Substitutions in a minibinder against a Limosilactobacillus oxidoreductase

The target is a short chain dehydrogenase/reductase family oxidoreductase from Limosilactobacillus.

Target sequence: MKGNILVITGGLSGIGKGTALELAKENLTIIILDVQDKKAPDVIKQVELLGSECKYFHCDLTKRQEVDRGFEQIGKQYGRVDYAFNNAGRGILSKPFAKVNDSEIDSLIDLDIKAVMYCMINELKFMTEQHFGRIVNTTSGAGLVAGKGMALYSACKHAVVGLTKAAALDYAKKEITINAVAPGTIATELILPYKETAPEEFKKWEDSNPIGRLGKPAEIGHAVKFFFEDGSEFVNGVILPVDSGCVAGNF

Starting binder: SYPEEVAEKLLEWNDEGDEEAIKEHLKEVRPNDKNFLKDLVEIARFHAEMSGKQTPLEVLIVFLEMLQ

Modelled complex:
């Protein structure tokens, strides 16, 4: 890979961690923006064992000033941002849309939309000056289709799709590509233990996917790596489902 | 049943938009206990059935994320 500096948001757990570990094999400098301070030493150690440098900055991505300070520090220490994986976000419990209150609206928009915007604004300042950059955003199947009771979440994930496509066009002539992944159900450290403690339920979860299993965090990382690799310059504004076919049709 | 009663409370708090009440109640249920892990699956199943809009696994993932 031509560049060296990779920024990952939400990189201390789940898909973000799995992507950091998958990309750690590429001899990079991986910079993690997260709030889960206690997890950082272990993740840094794992990234370094795989051959990459790793740095952690505490950053509440819902606070514009914290994001700006985090990228200012990255600029001072590394001078550039070549790759970015804007992955931080959260899900919600379903409810009829009319029951959604202002606090819920603001909270989810702040993390699942505005955090991506704040990071992209900073990343694109580096990448424009550098004449090089690769951005991948995490959306969801809920950014491509919708489910009952998930209107707020789906609105946020569709907004990431719109942002991705529009920004991809704006920066296409500047050696910058902007794409997204739409993950399916991934066996993260949160749910993998249930394979031993609730094997019948775990089997039902596996059987509900076209491939007959849950995805691995590393499989999302592999898809993210594709967008960062040399030769991907003509891939721009793409929303890639990584879900074994969940959004392809009925199964 | 206990998982069903917990799910009913969680639905009421979700309807009110009180995410902190949900987090605090889930923390009281002792997340490192083997019985808690099984109870959490059942709580998620009842919640999904009562709401009719998410799968049990989707609900479980949200609960586990709240407990982090």
């Amino acid at each position: 890979m031509k560049g060296n500096i990779l920024v990952i948001t939400g990189g201390l757990s789940g898909i973000g961690k799995g992507t950091a570990l998958e990309l750690a094999k590429e001899n990079l400098t991986i910079i993690i923006l997260d709030v889960q301070d206690k997890k950082a030493p272990d993740v840094i150690k794992q990234v370094e064992l795989l051959g990459s440098e790793c740095k952690y900055f505490h950053c509440d991505l819902t606070k514009r000033q914290e994001v700006d300070r985090g990228f200012e520090q990255i600029g001072k220490q590394y001078g550039r941002v070549d790759y970015a994986f804007n992955n931080a976000g959260r899900g919600i419990l379903s409810k009829p849309f009319a029951k959604v209150n202002d606090s819920e609206i603001d909270s989810l928009i702040d993390l699942d939309i505005k955090a991506v915007m704040y990071c992209m604004i900073n990343e694109l300042k580096f990448m424009t000056e550098q004449h090089f950059g690769r951005i991948v955003n995490t959306t969801s199947g809920a950014g491509l289709v919708a489910g009952k009771g998930m209107a707020l979440y789906s609105a946020c994930k569709h907004a990431v799709v719109g942002l991705t496509k529009a920004a991809a066009l704006d920066y296409a002539k500047k050696e910058i590509t902007i794409n997204a992944v739409a993950p399916g159900t991934i066996a993260t450290e949160l749910i993998l233990p249930y394979k031993e403690t609730a094997p019948e339920e775990f089997k039902k979860w596996e059987d509900s996917n076209p491939i007959g299993r849950l995805g691995k965090p590393a499989e999302i990382g592999h898809a993210v790596k594709f967008f960062f690799e040399d030769g991907s310059e003509f891939v721009n504004g793409v929303i890639l489902p990584v879900d074994s076919g969940c959004v392809a049709g009925n199964f | 049943s206990y998982p069903e009663e917990v799910a009913e409370k969680l639905l009421e708090w979700n309807d009110e938009g009180d995410e902190e009440a949900i987090k605090e109640h889930l923390k009281e249920v002792r997340p490192n206990d083997k019985n808690f892990l099984k109870d959490l699956v059942e709580i998620a199943r009842f919640h999904a059935e009562m709401s009719g809009k998410q799968t049990p696994l989707e609900v479980l993932i949200v609960f586990l994320e709240m407990l982090q």

However plausible they sound, the structures and binding effects here are all computed, and none has been measured.

Honestly, the E4R/K53F mutant looks like a big step backward in predicted binding from its parent, the best design so far. The binder's Lys53 sits in a loop against the target's Lys148 and Gly149, while Glu4, in helix 1, has no lasting contact. The mutant cannot be placed reliably on the target. A rigid ring may fit worse than a flexible lysine, but the charge reversal at position 4 could also matter.

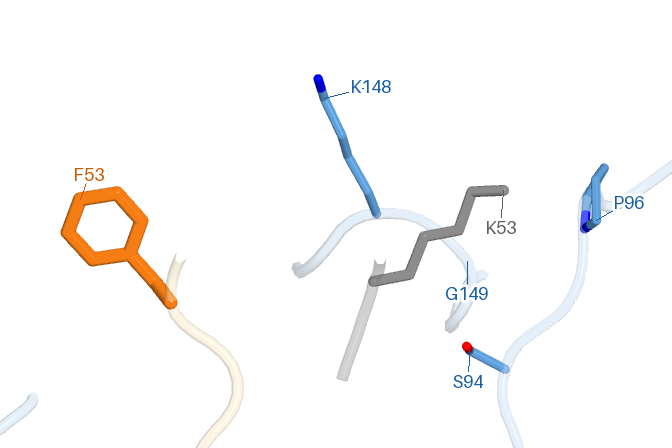
K53F is overlaid on the parent's pose near target Lys148 and Gly149, with the old side chain gray, the new one orange and target residues blue. Only one of the repeated predictions is pictured each time, with dashes for its possible hydrogen bonds; a bond that most other predictions lack is treated as absent in the text.

If the binder is edited by L40A/L57Q, it is predicted to bind much less strongly. Its Leu57, in helix 4, nestles against the target's Thr185, Ile191 and Trp205, and its Leu40, in helix 3, just grazes target Tyr194. No dependable pose emerges. A polar amide is probably a poor match for that largely greasy patch, though trimming Leu40 may also loosen the binder's fold.

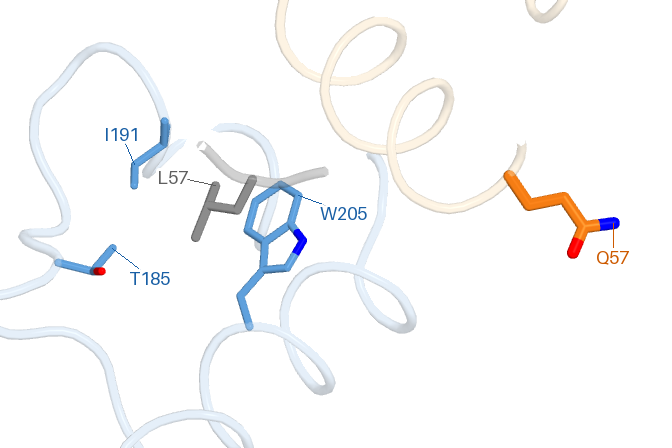
L57Q is overlaid on the parent's pose beside target Thr185, Ile191 and Trp205.

For L37F, the predicted effect on binding is neutral. Leucine and phenylalanine both rest against the target's Tyr194 from binder helix 3. The ring finds no additional partner, so extra hydrophobic bulk seems to buy nothing, and Leu37 stays.

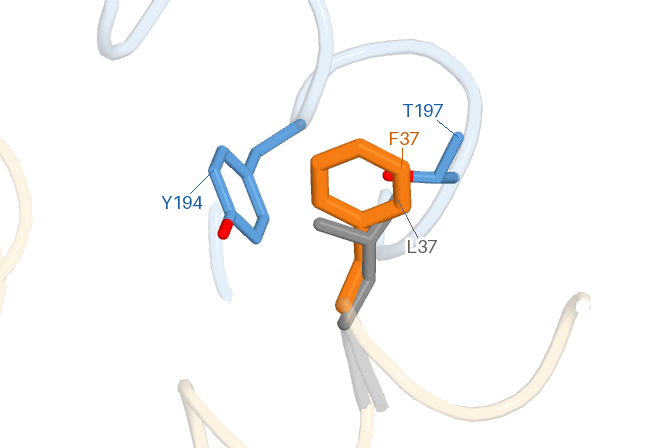
L37F is shown with target Tyr194 and Thr197.

The E19Q/V59M mutant looks like a step backward in the predictions. The binder's Glu19, in helix 2, forms a salt bridge with target Arg90, and its Val59, in helix 4, brushes target Leu93. The mutant's placement is uncertain. Glutamine gives up the charge and methionine needs more room than valine, but the pair cannot tell us which matters.

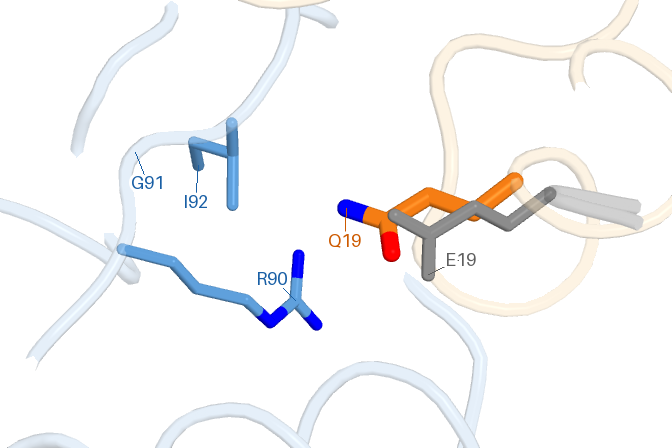
E19Q is overlaid on the parent's pose near target Arg90, Gly91 and Ile92.

With E16G, the binder is expected to hold the target less strongly. Its Glu16, at the end of helix 1, hydrogen-bonds through its backbone to target Asn101, and the mutant has no trustworthy pose. Glycine could make the same bond, so my guess is that its flexibility unsettles the backbone that presents it.

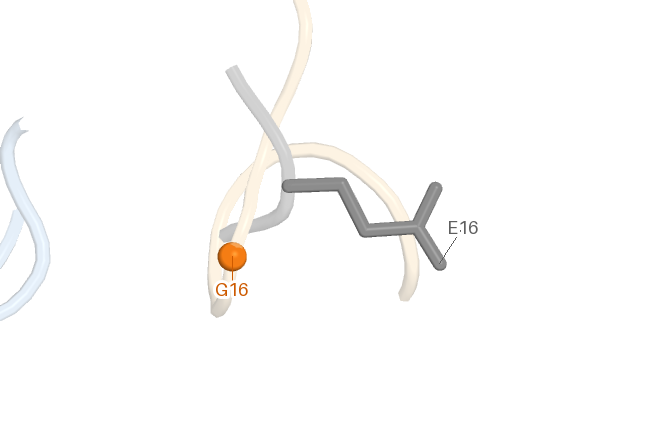
E16G is overlaid on the parent's pose, with no target residue close enough to draw.

The computed effect of V62A/E65A/Q68G is strongly unfavorable. In binder helix 4, Val62 lies against the target's Gly91, Ile92 and Leu93, and Glu65 skims Gly91 and Leu190. The binder's terminal Gln68 hydrogen-bonds to target Lys39 and touches Leu190. With all three cut back, the model finds no convincing arrangement. Losing packing and a polar contact together is a plausible cause, with no single culprit identifiable.

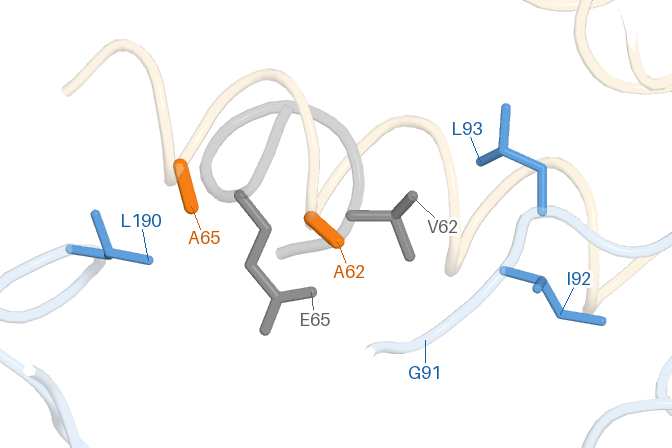
V62A and E65A are overlaid on the parent's pose near target Gly91, Ile92, Leu93 and Leu190.

The L37R mutant looks like an improvement in predicted binding. Where the binder's leucine met only target Tyr194, arginine lies along Pro193, Tyr194 and Thr197. Binder Ile61 also picks up target Ile191. Reach seems to count for more than greasiness here: arginine can stretch along the target helix while presumably leaving its charge in water. This mutant becomes the parent.

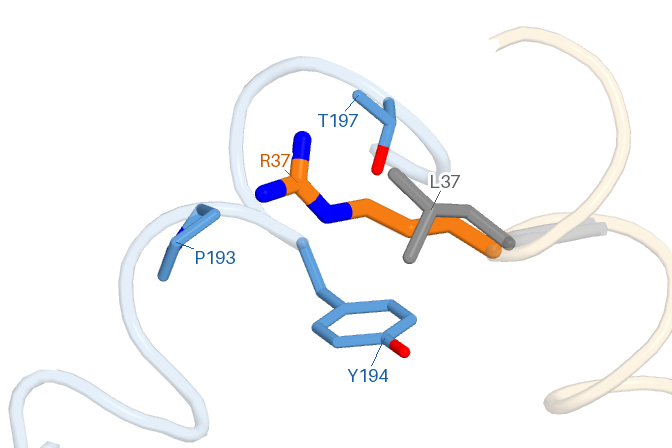
L37R is shown with target Pro193, Tyr194 and Thr197.

Edit that parent by L57A/V62A, and it is predicted to bind far more weakly. Binder Leu57 was touching target Thr185 and Trp205, and binder Val62 was touching target Ile92 and Leu93. The mutant has no reliable pose. Alanine suits a helix well, so the likelier problem is lost hydrophobic contact at one or both patches.

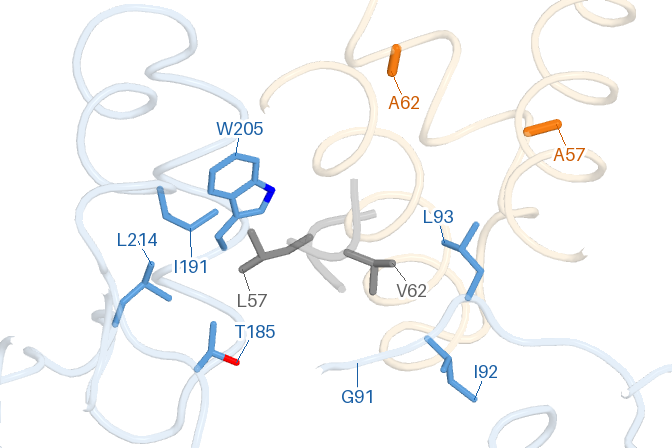
L57A and V62A are overlaid on the parent's pose near target Ile92, Leu93, Thr185, Ile191 and Trp205.

For E12K/R45K, the predicted effect is favorable. In binder helix 3, Arg45 only grazed the target's Glu201, whereas Lys45 settles against it and forms a salt bridge. Both are positive, so the difference may be how well the shorter lysine fits. Binder position 12 has no lasting target contact either way, but its charge reversal could contribute. Both substitutions are kept.

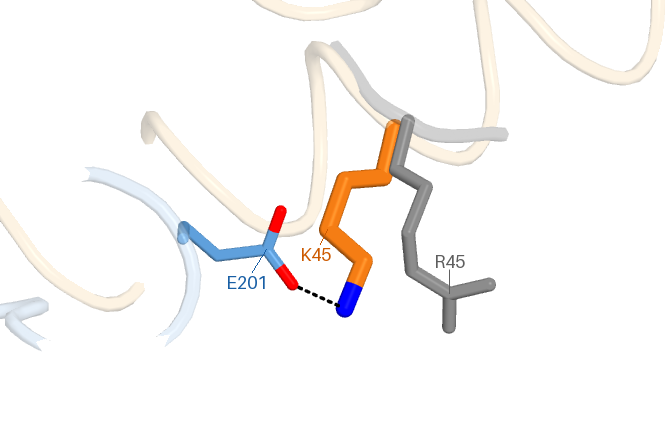
R45K is shown with target Glu201.

Honestly, F46I/K53G/I61M looks like a step forward in the modelling. Binder position 46 stays clear of the target, and Met61 touches target Ile191 as Ile61 did. Binder Gly53 gives up lysine's contact with target Lys148 and only skims Ser94, Lys148 and Met150, while neighboring binder Gln54 loses a hydrogen bond to Ser94. These contacts don't explain the gain. Glycine might ease the loop or relieve repulsion from Lys148, but it isn't tested alone. All three go into the parent.

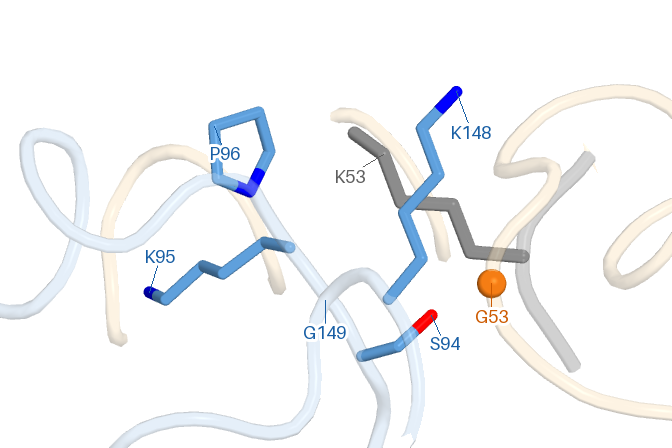
K53G is shown with target Ser94, Lys95, Pro96, Lys148 and Gly149.

If the binder takes N14T/G53D, its predicted binding is much weaker. Its Asn14, in helix 1, touches target Leu93, hydrogen-bonds to the backbone of Ser94, and uses its own backbone to bond with Lys95. The mutant cannot be positioned with confidence. The shorter, branched threonine may fail to reproduce that network, or aspartate may strain a loop where glycine sat comfortably, despite the positive target Lys148 nearby.

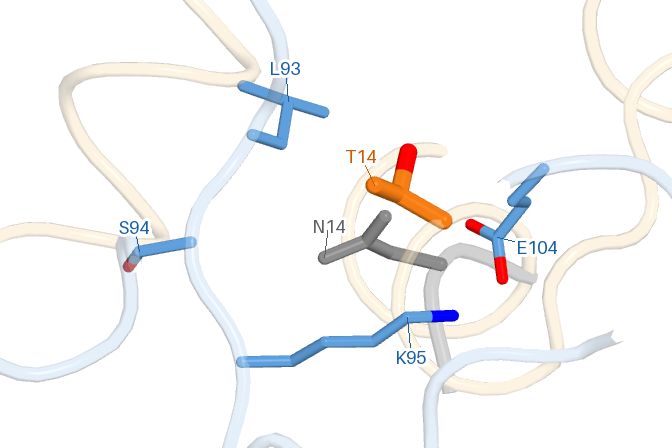
N14T is overlaid on the parent's pose near target Leu93, Ser94, Lys95 and Glu104.

The computed effect of G17K is sharply unfavorable. The binder's Gly17, in the loop after helix 1, lightly touches the target's Lys95, Asn101 and Glu104, and lysine retains only a glancing contact with Asn101. Binder Ile22 gains a contact with target Leu93, but the backbone hydrogen bond from binder Glu16 to Asn101 disappears. This turn probably needs a shape that glycine adopts easily.

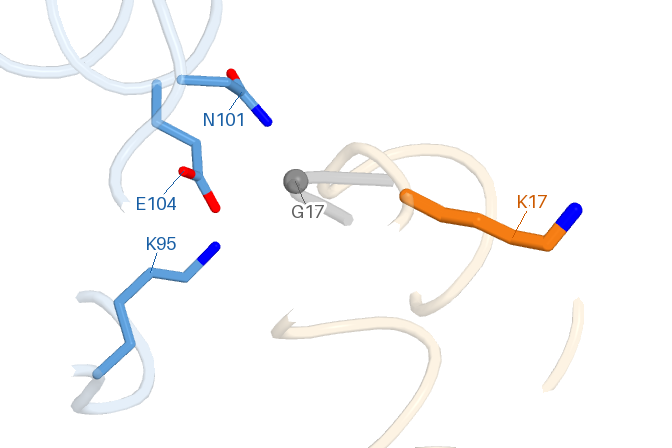
G17K is shown with target Lys95, Asn101 and Glu104.

The E5A/W13Y mutant looks like a predicted improvement. Neither position in binder helix 1 makes lasting contact with the target, before or after. Elsewhere, binder Ile22 meets target Leu93, and binder Glu19 comes close to the like-charged target Glu104. The Ile22 contact also appeared with G17K, so it is a thin explanation, and the benefit may lie within the binder's fold. Both substitutions are carried forward.

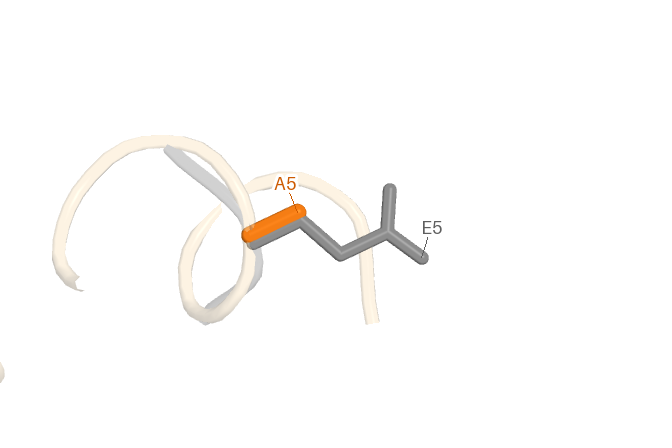
E5A is shown, with no target residue close enough to draw.

Given P31A, the binder is expected to bind more strongly. Position 31, in its helix 2, stays off the target as either residue, so contacts offer no explanation. Alanine restores the backbone NH that proline lacks and may steady the helix. The parent now includes Ala31.

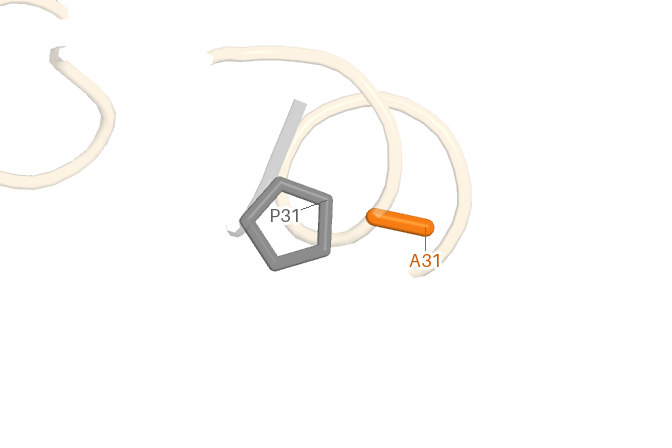
P31A is shown, with no target residue near enough to include.

For E19S, the predicted effect is about neutral. The binder's Glu19 bridges to target Arg90 but also presses against the negative Glu104, and serine keeps neither contact. Binder Gly17 also loses a backbone hydrogen bond to target Asn101, and binder His47 loses touch with target Leu93. Relief from repulsion may offset these losses. Glu19 stays, but its salt bridge looks dispensable in this parent, which cautions against blaming the E19Q/V59M result on lost charge alone.

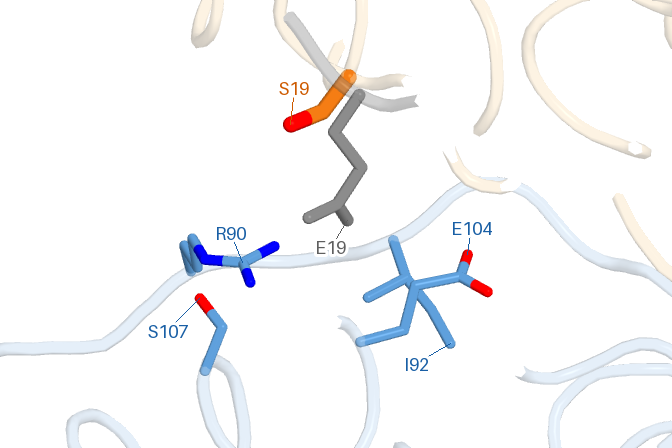
E19S is shown with target Arg90, Ile92, Glu104 and Ser107.

Honestly, Q68D looks like a wash in the predictions. The binder's Gln68 hydrogen-bonds to the target's Ser13 and Lys39, while aspartate makes a salt bridge with Lys39, and both touch Leu190. At a chain end, that seems an even trade, and Gln68 is retained.

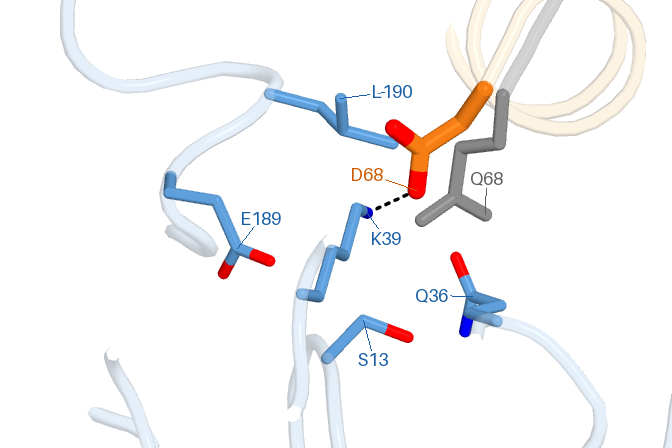
Q68D is shown with target Ser13, Lys39 and Leu190.

If the binder is edited by R37Q/G53L, it is predicted to bind less strongly. Its Gln37 keeps target Tyr194 but lets go of Pro193 and Thr197. Its Leu53 makes fuller contact than glycine, against target Ser94, Lys95, Pro96, Lys148 and Gly149. Binder Gln54 regains its hydrogen bond to Ser94 but loses Met150, and binder His47 loses Leu93. Shorter reach at 37, crowding at 53, or both may outweigh the added contacts, so the parent is unchanged.

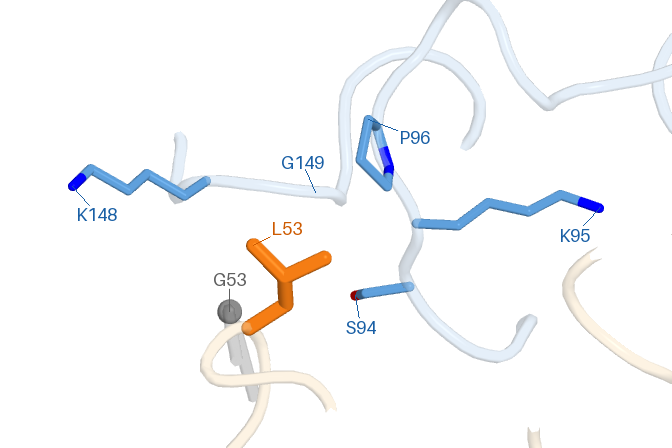
G53L is shown with target Ser94, Lys95, Pro96, Lys148 and Gly149.

The computed effect of L57I is essentially neutral. The binder's isoleucine keeps leucine's contacts with target Thr185, Ile191 and Trp205, and adds Leu214. The patch seems content with either hydrophobic side chain of this size, and Leu57 stays.

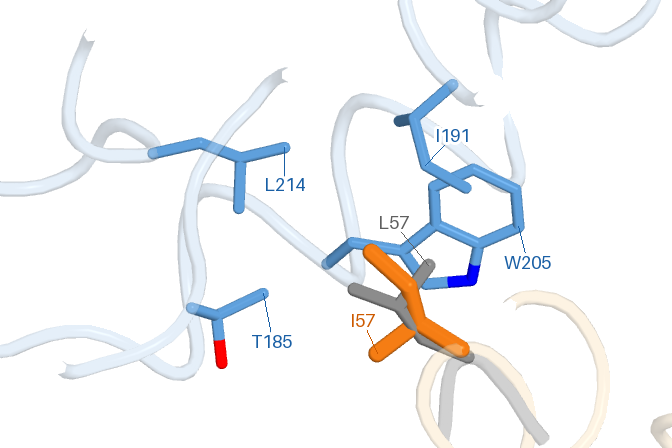
L57I is shown with target Thr185, Ile191, Trp205 and Leu214.

The best design overall carries E5A/E12K/W13Y/P31A/L37R/R45K/F46I/K53G/I61M. It is predicted to bind far better than the starting binder, with a confidently modelled interface.

Final binder: SYPEAVAEKLLKYNDEGDEEAIKEHLKEVRANDKNFRKDLVEIAKIHAEMSGGQTPLEVLMVFLEMLQ

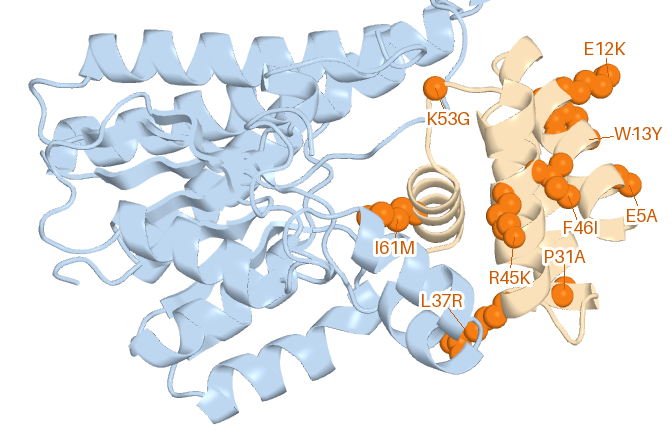
The final complex has the target in pale blue, the binder in pale orange and the side chains that differ from the start as orange spheres.

For this target, the predictions favor hydrophobic coverage of two patches. Binder Leu57, Leu60, Met61 and Leu64 cover the area around target Leu190, Ile191, Tyr194 and Trp205, with isoleucine equally acceptable at 57. Binder Val62, Phe63 and His47 gather around target Leu93. Beside the first patch, the favored design has a long arginine at 37 running along target Pro193, Tyr194 and Thr197, and a lysine at 45 pairing with target Glu201.

It also keeps the binder's Asn14 and Gln54 bonded to the backbone around target Ser94, and Glu16 and Gly17 presenting their own backbone to target Asn101. Binder position 68 takes glutamine or aspartate beside target Lys39, position 19 tolerates serine, and alanine beats proline at 31, away from the interface.

The predictions argue against glycine at binder position 16 and lysine at 17. They also discourage shrinking 57 or 62, making 57 polar, or replacing Asn14 or Gly53, though those warnings come from combined substitutions. An extra contact or salt bridge is not by itself enough to improve predicted binding.